# Designing a minibinder against 7,8-dihydroneopterin aldolase

An isoleucine on a helix, with charged residues around it and aromatic rings nearby, marks this site on 7,8-dihydroneopterin aldolase from Bacteroidota. The starting design is a 67-residue minibinder that meets the site with its third and fourth helices.

Target sequence: MRFREGFFLFLAMINIALQGAEFFAYHGFYPEEQKIGCRFLVDVNVGFVPPGDLLEDNLSKTVDYERVYIITCEEMKQPRKLIETVGQAIIDRIKKKYPFVESIEVTIKKLTPPLSGKVAHSAVIINYKKS

Starting binder: QETPEQIAAKKELEELIKSPEFQEVAPEEMKKGFSGALELLKQGKNSPIVYQMYRNLLEEFERLAAQ

Predicted structure:
């Protein structure tokens, strides 16, 4: 190779993002929540240094946001008591599919949560960092 | 145990679920949610959480139906 580590193009960090994915789902600690359901918004941000040259235009060298969306959909269909469990499951599956990723941030917002006061949403934010 | 408001809500929910507009407009997951609310109310599980979530579903359905 004519270029080695330290060449800026090969060290660029890339973020692939899924923003504002909407779901109607049944996650919740209370049994009533799991029976009735509510709206959720999910953001997923995936950071990586490409394992190869992006100028090769090769899908196997990047993170496919359509695949991230499919993982998210599947986990949102599995009712959990804790939203944290959902977020961790999404992270674990992205790590398994794309072992080269450096970071993953998952934000899951529960809209109009059943609290005693008026709250627009509650949120769980889970971060994974490699190393 | 049941208040007049609770009895009225249960009847209103039954009528809503049967309505043709609801069956045509509501997404399948929303239909499950409304049916779940009705089931809980019929079992006497009428906590404030059930009514709050029922109202939230109603608002979302009305938003969809107005499109």
């Amino acid at each position: 190779m004519r270029f080695r580590e330290g060449f800026f193009l090969f060290l660029a960090m890339i973020n692939i993002a899924l923003q504002g994915a909407e779901f109607f789902a049944y996650h919740g600690f209370y049994p009533e929540e799991q029976k009735i359901g509510c709206r959720f918004l999910v953001d997923v941000n995936v950071g990586f240094v490409p394992p190869g040259d992006l100028l090769e235009d090769n899908l196997s060298k990047t993170v496919d946001y359509e695949r991230v969306y499919i993982i998210t959909c599947e986990e949102m269909k599995q009712p959990r008591k804790l939203i944290e469990t959902v977020g961790q499951a999404i992270i674990d599956r992205i790590k398994k599919k794309y072992p080269f990723v450096e970071s993953i941030e998952v934000t899951i917002k529960k809209l109009t949560p059943p609290l005693s006061g008026k709250v627009a949403h509650s949120a769980v934010i889970i971060n994974y960092k490699k190393s | 145990q049941e208040t007049p408001e609770q009895i009225a809500a249960k009847k209103e929910l039954e009528e809503l679920i049967k309505s043709p507009e609801f069956q045509e407009v509501a997404p399948e997951e929303m239909k499950k949610g409304f049916s779940g609310a009705l089931e809980l109310l019929k079992q006497g599980k009428n906590s404030p959480i059930v009514y709050q979530m029922y109202r939230n579903l109603l608002e979302e359905f009305e938003r969809l139906a107005a499109q």

All the complexes here are computer models, and the binding outcomes drawn from them are predictions, not measurements. Each step changes the baseline, meaning the best design so far, and every substitution is in the binder.

## 1. L40V

L40V, compared with the baseline, is predicted to reduce affinity for the target. The leucine, on helix 3, lies against the target's E32, K35 and I36, while valine reaches only E32. Binder E39 also stops packing against target K35, and binder V50 loses target I36. Valine is probably too short to span this patch, and L40 stays.

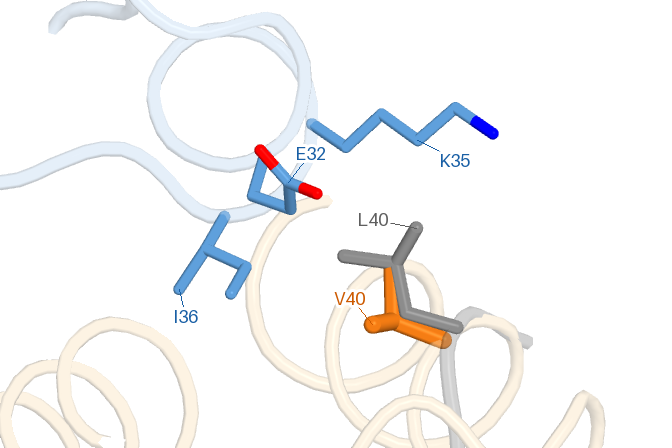
L40V beside target E32, K35 and I36, with the old side chain in gray, the new one in orange and target residues in blue. The close-ups each come from a single predicted structure, whose polar contacts are dashed; the text goes by what most predictions agree on, which may be fewer bonds.

## 2. G33V

The modeled interaction of the G33V variant loses a great deal of strength against the baseline. This helix 3 glycine only grazes the target's Y26, K35 and I36, and with valine there is no reliable docked structure. The likely reason is that the helix runs too close to the target to fit a branched side chain. Glycine is kept.

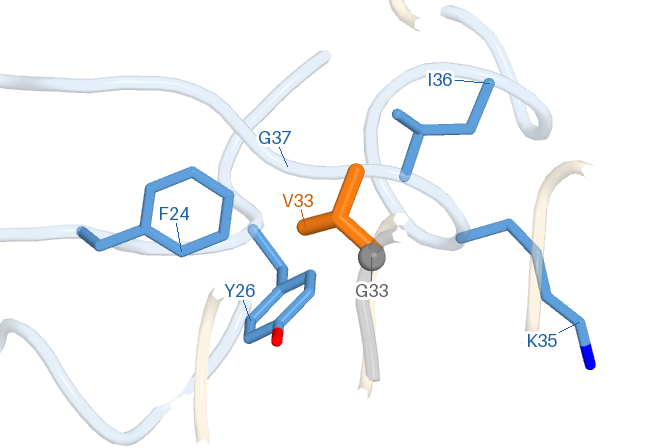
G33V laid onto the earlier design's pose, with target F24, Y26, K35, I36 and G37.

## 3. L57V

If L57V is made, binding is likely to be poorer. From helix 4, the leucine bridges the target's F24 and I36, whereas valine touches only F24. Binder E29 gains packing against target Y26, but that apparently cannot make up for the broken hydrophobic bridge. The baseline keeps L57.

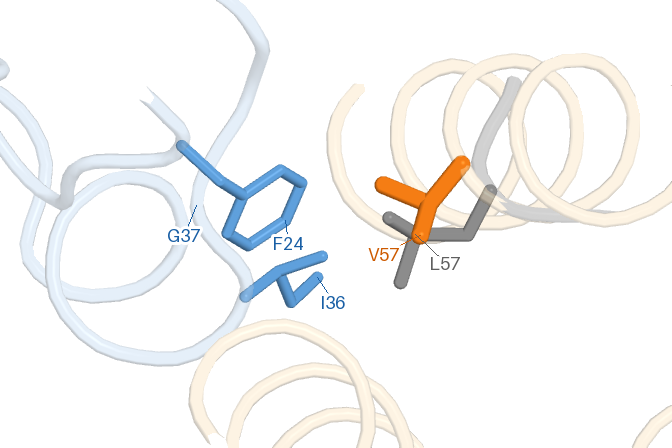
L57V with target F24, I36 and G37.

## 4. L40K and V50I

Introducing L40K and V50I sharply lowers the binder's predicted affinity, and both are dropped. In the baseline, binder L40 and V50 (on helix 4) share the target's E32 and I36, but the variant cannot be placed with confidence. A lysine beside target K35 could bring charge repulsion, though its effect cannot be separated from that of the isoleucine.

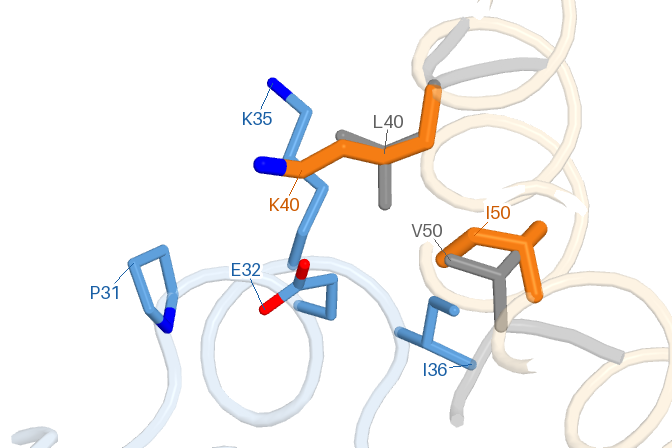
L40K and V50I laid onto the earlier design's pose, with target P31, E32, K35 and I36.

## 5. E39I and L57E

The binder is changed by E39I and L57E, and the expected result is impaired binding. The variant's pose is uncertain, so only the old contacts can guide us. Isoleucine cannot reproduce the salt bridge from binder E39 to target K35, and glutamate puts a charge where leucine covered target F24 and I36. Either could be costly, and neither is kept.

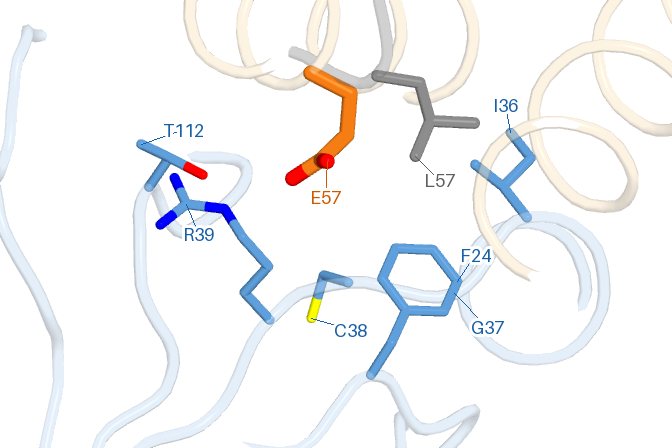
L57E with target F24, I36, G37, C38, R39 and T112.

## 6. L40W

Relative to the baseline, L40W is predicted to cut affinity severely. The leucine's fit against target E32, K35 and I36 gives way to a complex with no dependable pose. Taken with the valine result, this suggests a size window that tryptophan overshoots. Leucine remains.

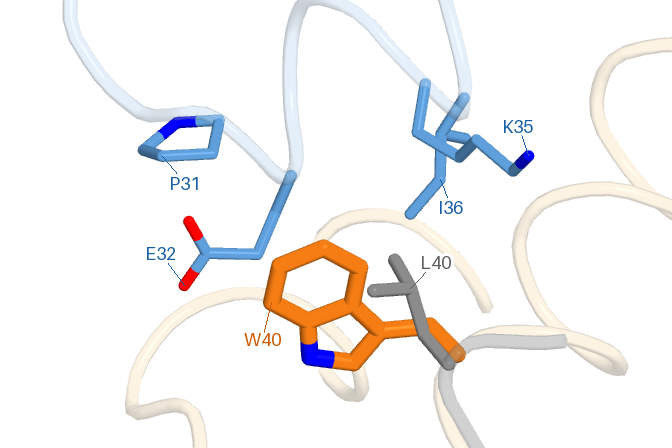
L40W with target P31, E32, K35 and I36.

## 7. E29L and V50I

The variant carrying E29L and V50I makes a weaker computed interaction than the baseline. On helix 3, L29 packs against target F24 and makes a backbone hydrogen bond with Y26, just as glutamate does. Binder I50 likewise keeps valine's partners, target E32 and I36. The contacts do not explain the loss, and the pair is set aside.

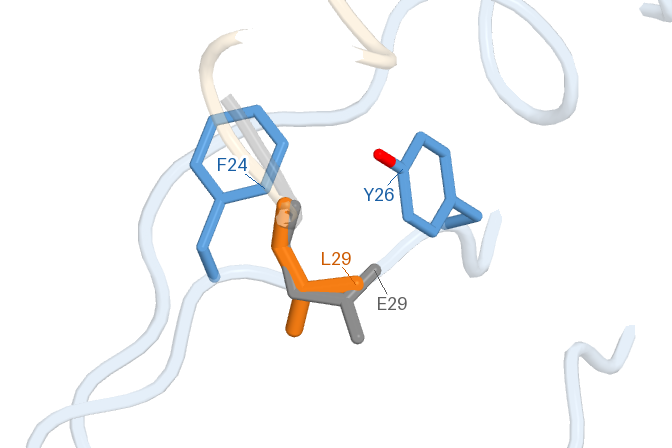
E29L with target F24 and Y26.

## 8. E29P and L57Q

With E29P and L57Q, binding is likely to suffer, so the baseline stands. Binder P29 retains the contacts with target F24 and Y26. Binder Q57 keeps F24 but trades I36 for a hydrogen bond to the backbone of target G37.

Elsewhere, binder M53 gains target P114, but binder E39 loses its packing on K35, V50 loses I36, and N56 loses a hydrogen bond to T112. Reduced coverage of target I36 would echo L57V, although the proline may also contribute.

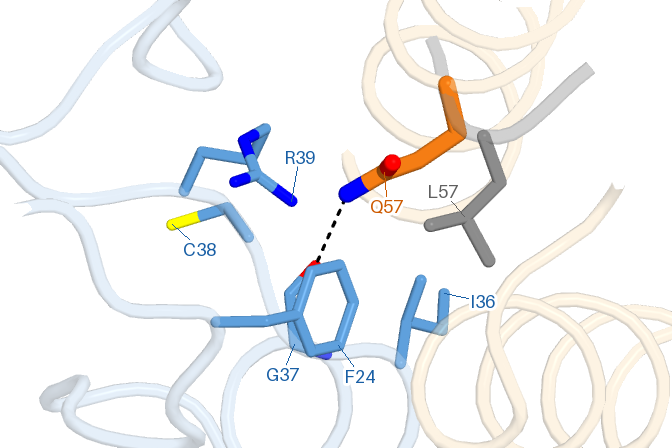
L57Q with target F24, I36, G37, C38 and R39.

## 9. K32E and L40I

Putting K32E and L40I into the binder lowers its modeled affinity. The helix 3 lysine only brushes target Y26 and K35, while the new glutamate hydrogen bonds to Y26. Binder I40 keeps all of leucine's partners, and binder I49 gains target E32 and E33. These contacts look favorable and leave the decline unexplained. Neither substitution is carried forward.

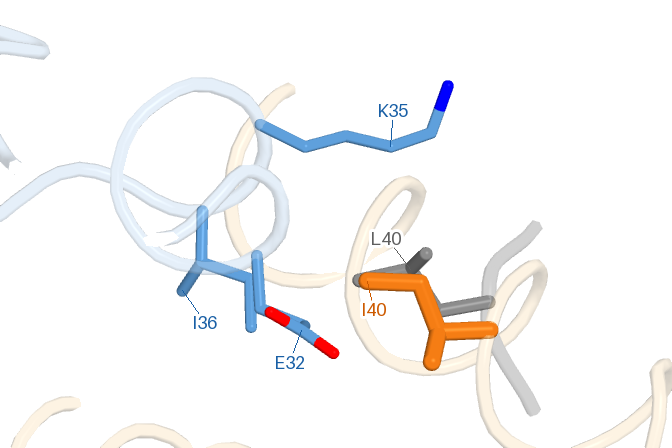
L40I with target E32, K35 and I36.

## 10. K32R

The binder takes K32R, and the prediction is essentially no net effect on binding. Arginine both packs against target Y26 and hydrogen bonds to it, improving on lysine's glancing contact. Solvent exposure or the cost of ordering a long side chain may offset that gain. The baseline keeps lysine.

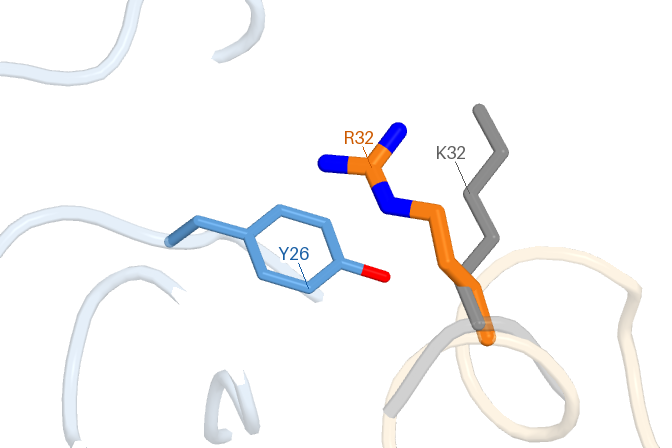
K32R with target Y26.

## 11. M30V and I49R

M30V with I49R is predicted to enhance affinity over the baseline. On helix 3, valine settles against target F24, which methionine hardly reaches. On helix 4, arginine keeps isoleucine's contact with target Y30, extends to E32 and P114, and forms a salt bridge with E32. Its long stem and charged tip seem suited to this mix of rings and acid.

Binder G33 also gains a backbone hydrogen bond with target Y26, and binder R63 packs on target R39 and pairs with E22, while binder V50 loses I36. The credit cannot be divided, and both substitutions enter the baseline.

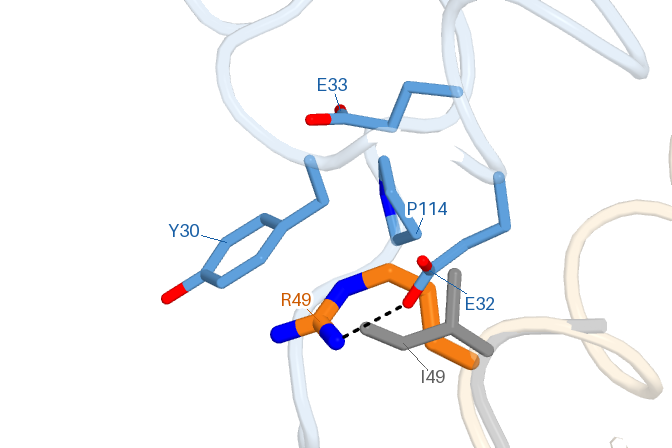
I49R with target Y30, E32, E33 and P114.

## 12. E60L

The modeled interaction of the E60L variant gains strength over the baseline. The helix 4 glutamate touches target F24 and forms a salt bridge with R39, whereas leucine packs against both. Binder R63 also loses its contacts with target E22 and R39. Nonpolar cover for the ring and the arginine's stem appears to be worth more than the lost charge pairs. L60 is adopted.

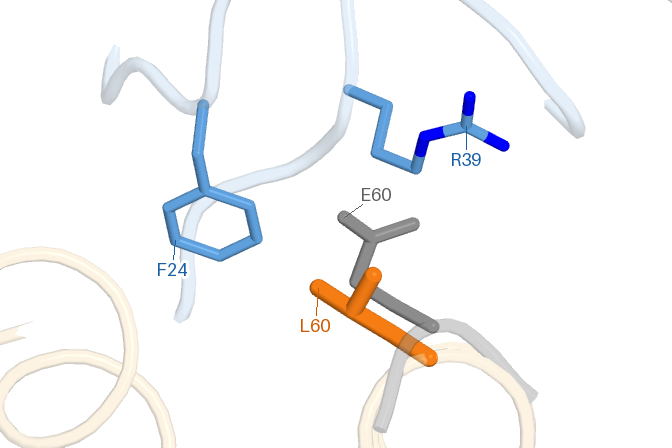
E60L with target F24 and R39.

## 13. L40F and R49K

If L40F and R49K are made, binding is likely to be much poorer. Both new side chains keep their packing partners, but binder K49 lacks arginine's salt bridge to target E32, and the bridge from binder E39 to target K35 disappears too. Those losses, perhaps with crowding by phenylalanine, plausibly explain the drop. Both substitutions are discarded.

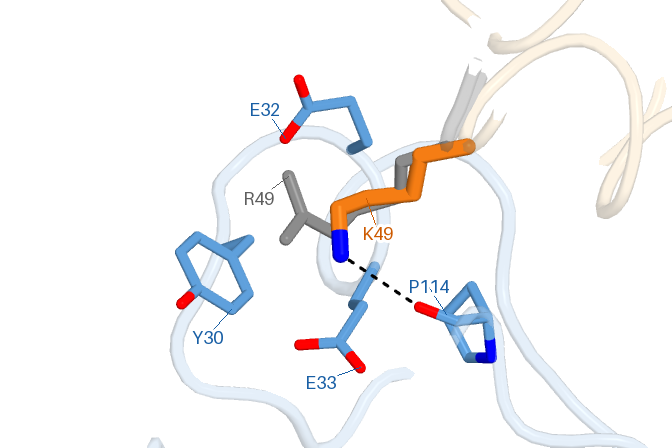
R49K with target Y30, E32, E33 and P114.

## 14. M53L and R63E

Introducing M53L and R63E, both on helix 4, raises the predicted affinity. Leucine keeps methionine's contacts with target E33, I36 and P114 and adds E32. Binder R63 sits near the like charge of target R39, and glutamate turns that into a salt bridge. Packing and charge may both help, and the pair joins the baseline.

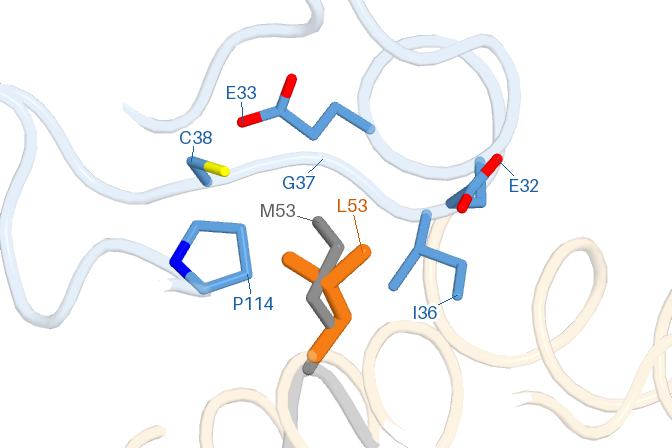
M53L with target E32, E33, I36, G37, C38 and P114.

## 15. G36Q and L53H

The binder is changed by G36Q and L53H, and a severe impairment of binding is expected. No trustworthy pose emerges. Glutamine adds bulk where a helix 3 glycine skims target K35 and I36, and histidine puts a polar ring in leucine's place between target I36 and P114. Either might disrupt the fit, and neither is retained.

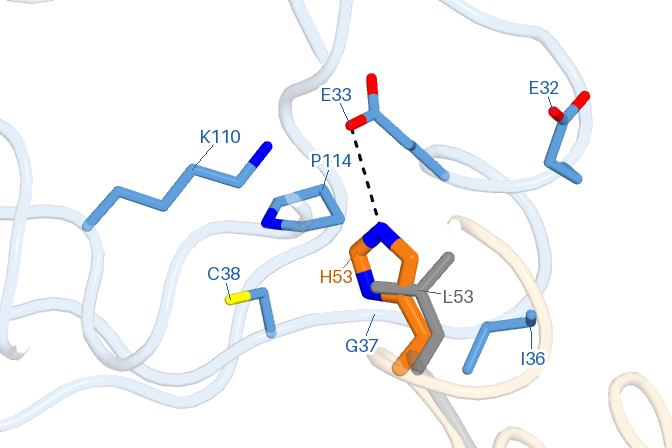
L53H with target E32, E33, I36, G37, C38, K110 and P114.

## 16. V30Y

V30Y is predicted to leave affinity far below the baseline's. Tyrosine still packs against target F24, so the contacts offer no clear cause. The ring may simply be too large for this spot, and valine stays.

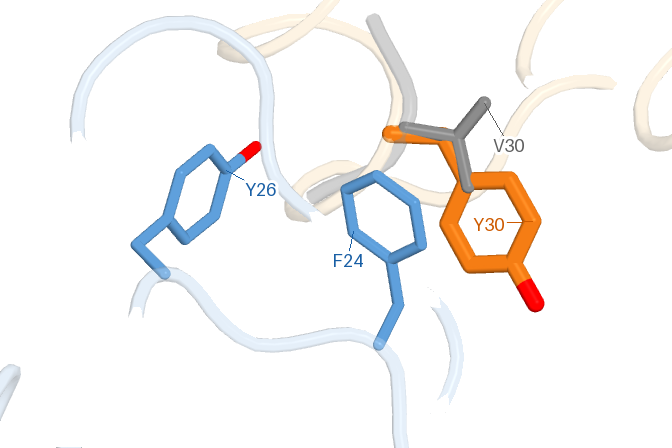
V30Y with target F24 and Y26.

## What this target wants from a binder

The best design comes from step 14 and carries M30V, I49R, M53L, E60L and R63E. It has a confidently modeled interface and is predicted to bind far better than the start.

Final binder: QETPEQIAAKKELEELIKSPEFQEVAPEEVKKGFSGALELLKQGKNSPRVYQLYRNLLELFEELAAQ

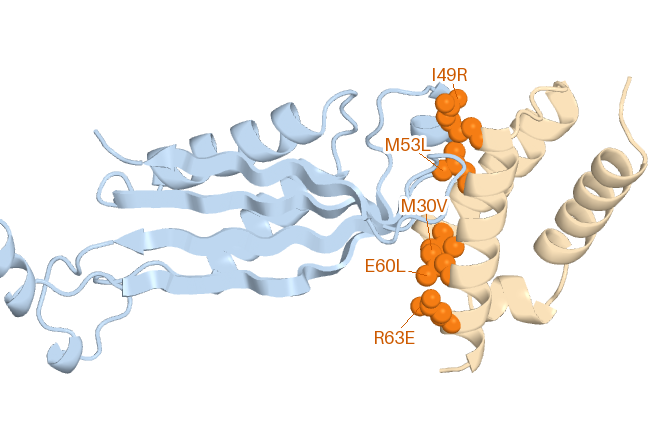
The whole final complex, with the target in pale blue, the binder in pale orange and side chains that differ from the start as orange spheres.

The predictions favor medium-sized aliphatic side chains over the target's F24 and I36. Binder V30, L57 and L60 cover F24, while A37, L40, L53 and L57 surround I36. Glycine is favored at binder position 33, and possibly at 36.

Around that core, the best model pairs binder R49 with target E32, binder E39 with target K35, and binder E63 with target R39. Binder E29 and G33 make backbone hydrogen bonds with target Y26, while binder Q52 and N56 hydrogen bond to the target loop from T112 to L115.

The predictions argue against shortening binder L40 or L57 and against large rings at 30 or 40. Polar replacements at 40, 53 and 57 also look unfavorable, though they appear only in paired substitutions. An extra contact is no guarantee of better predicted binding, as K32R shows, and a salt bridge can be worth trading for nonpolar packing, as E60L suggests.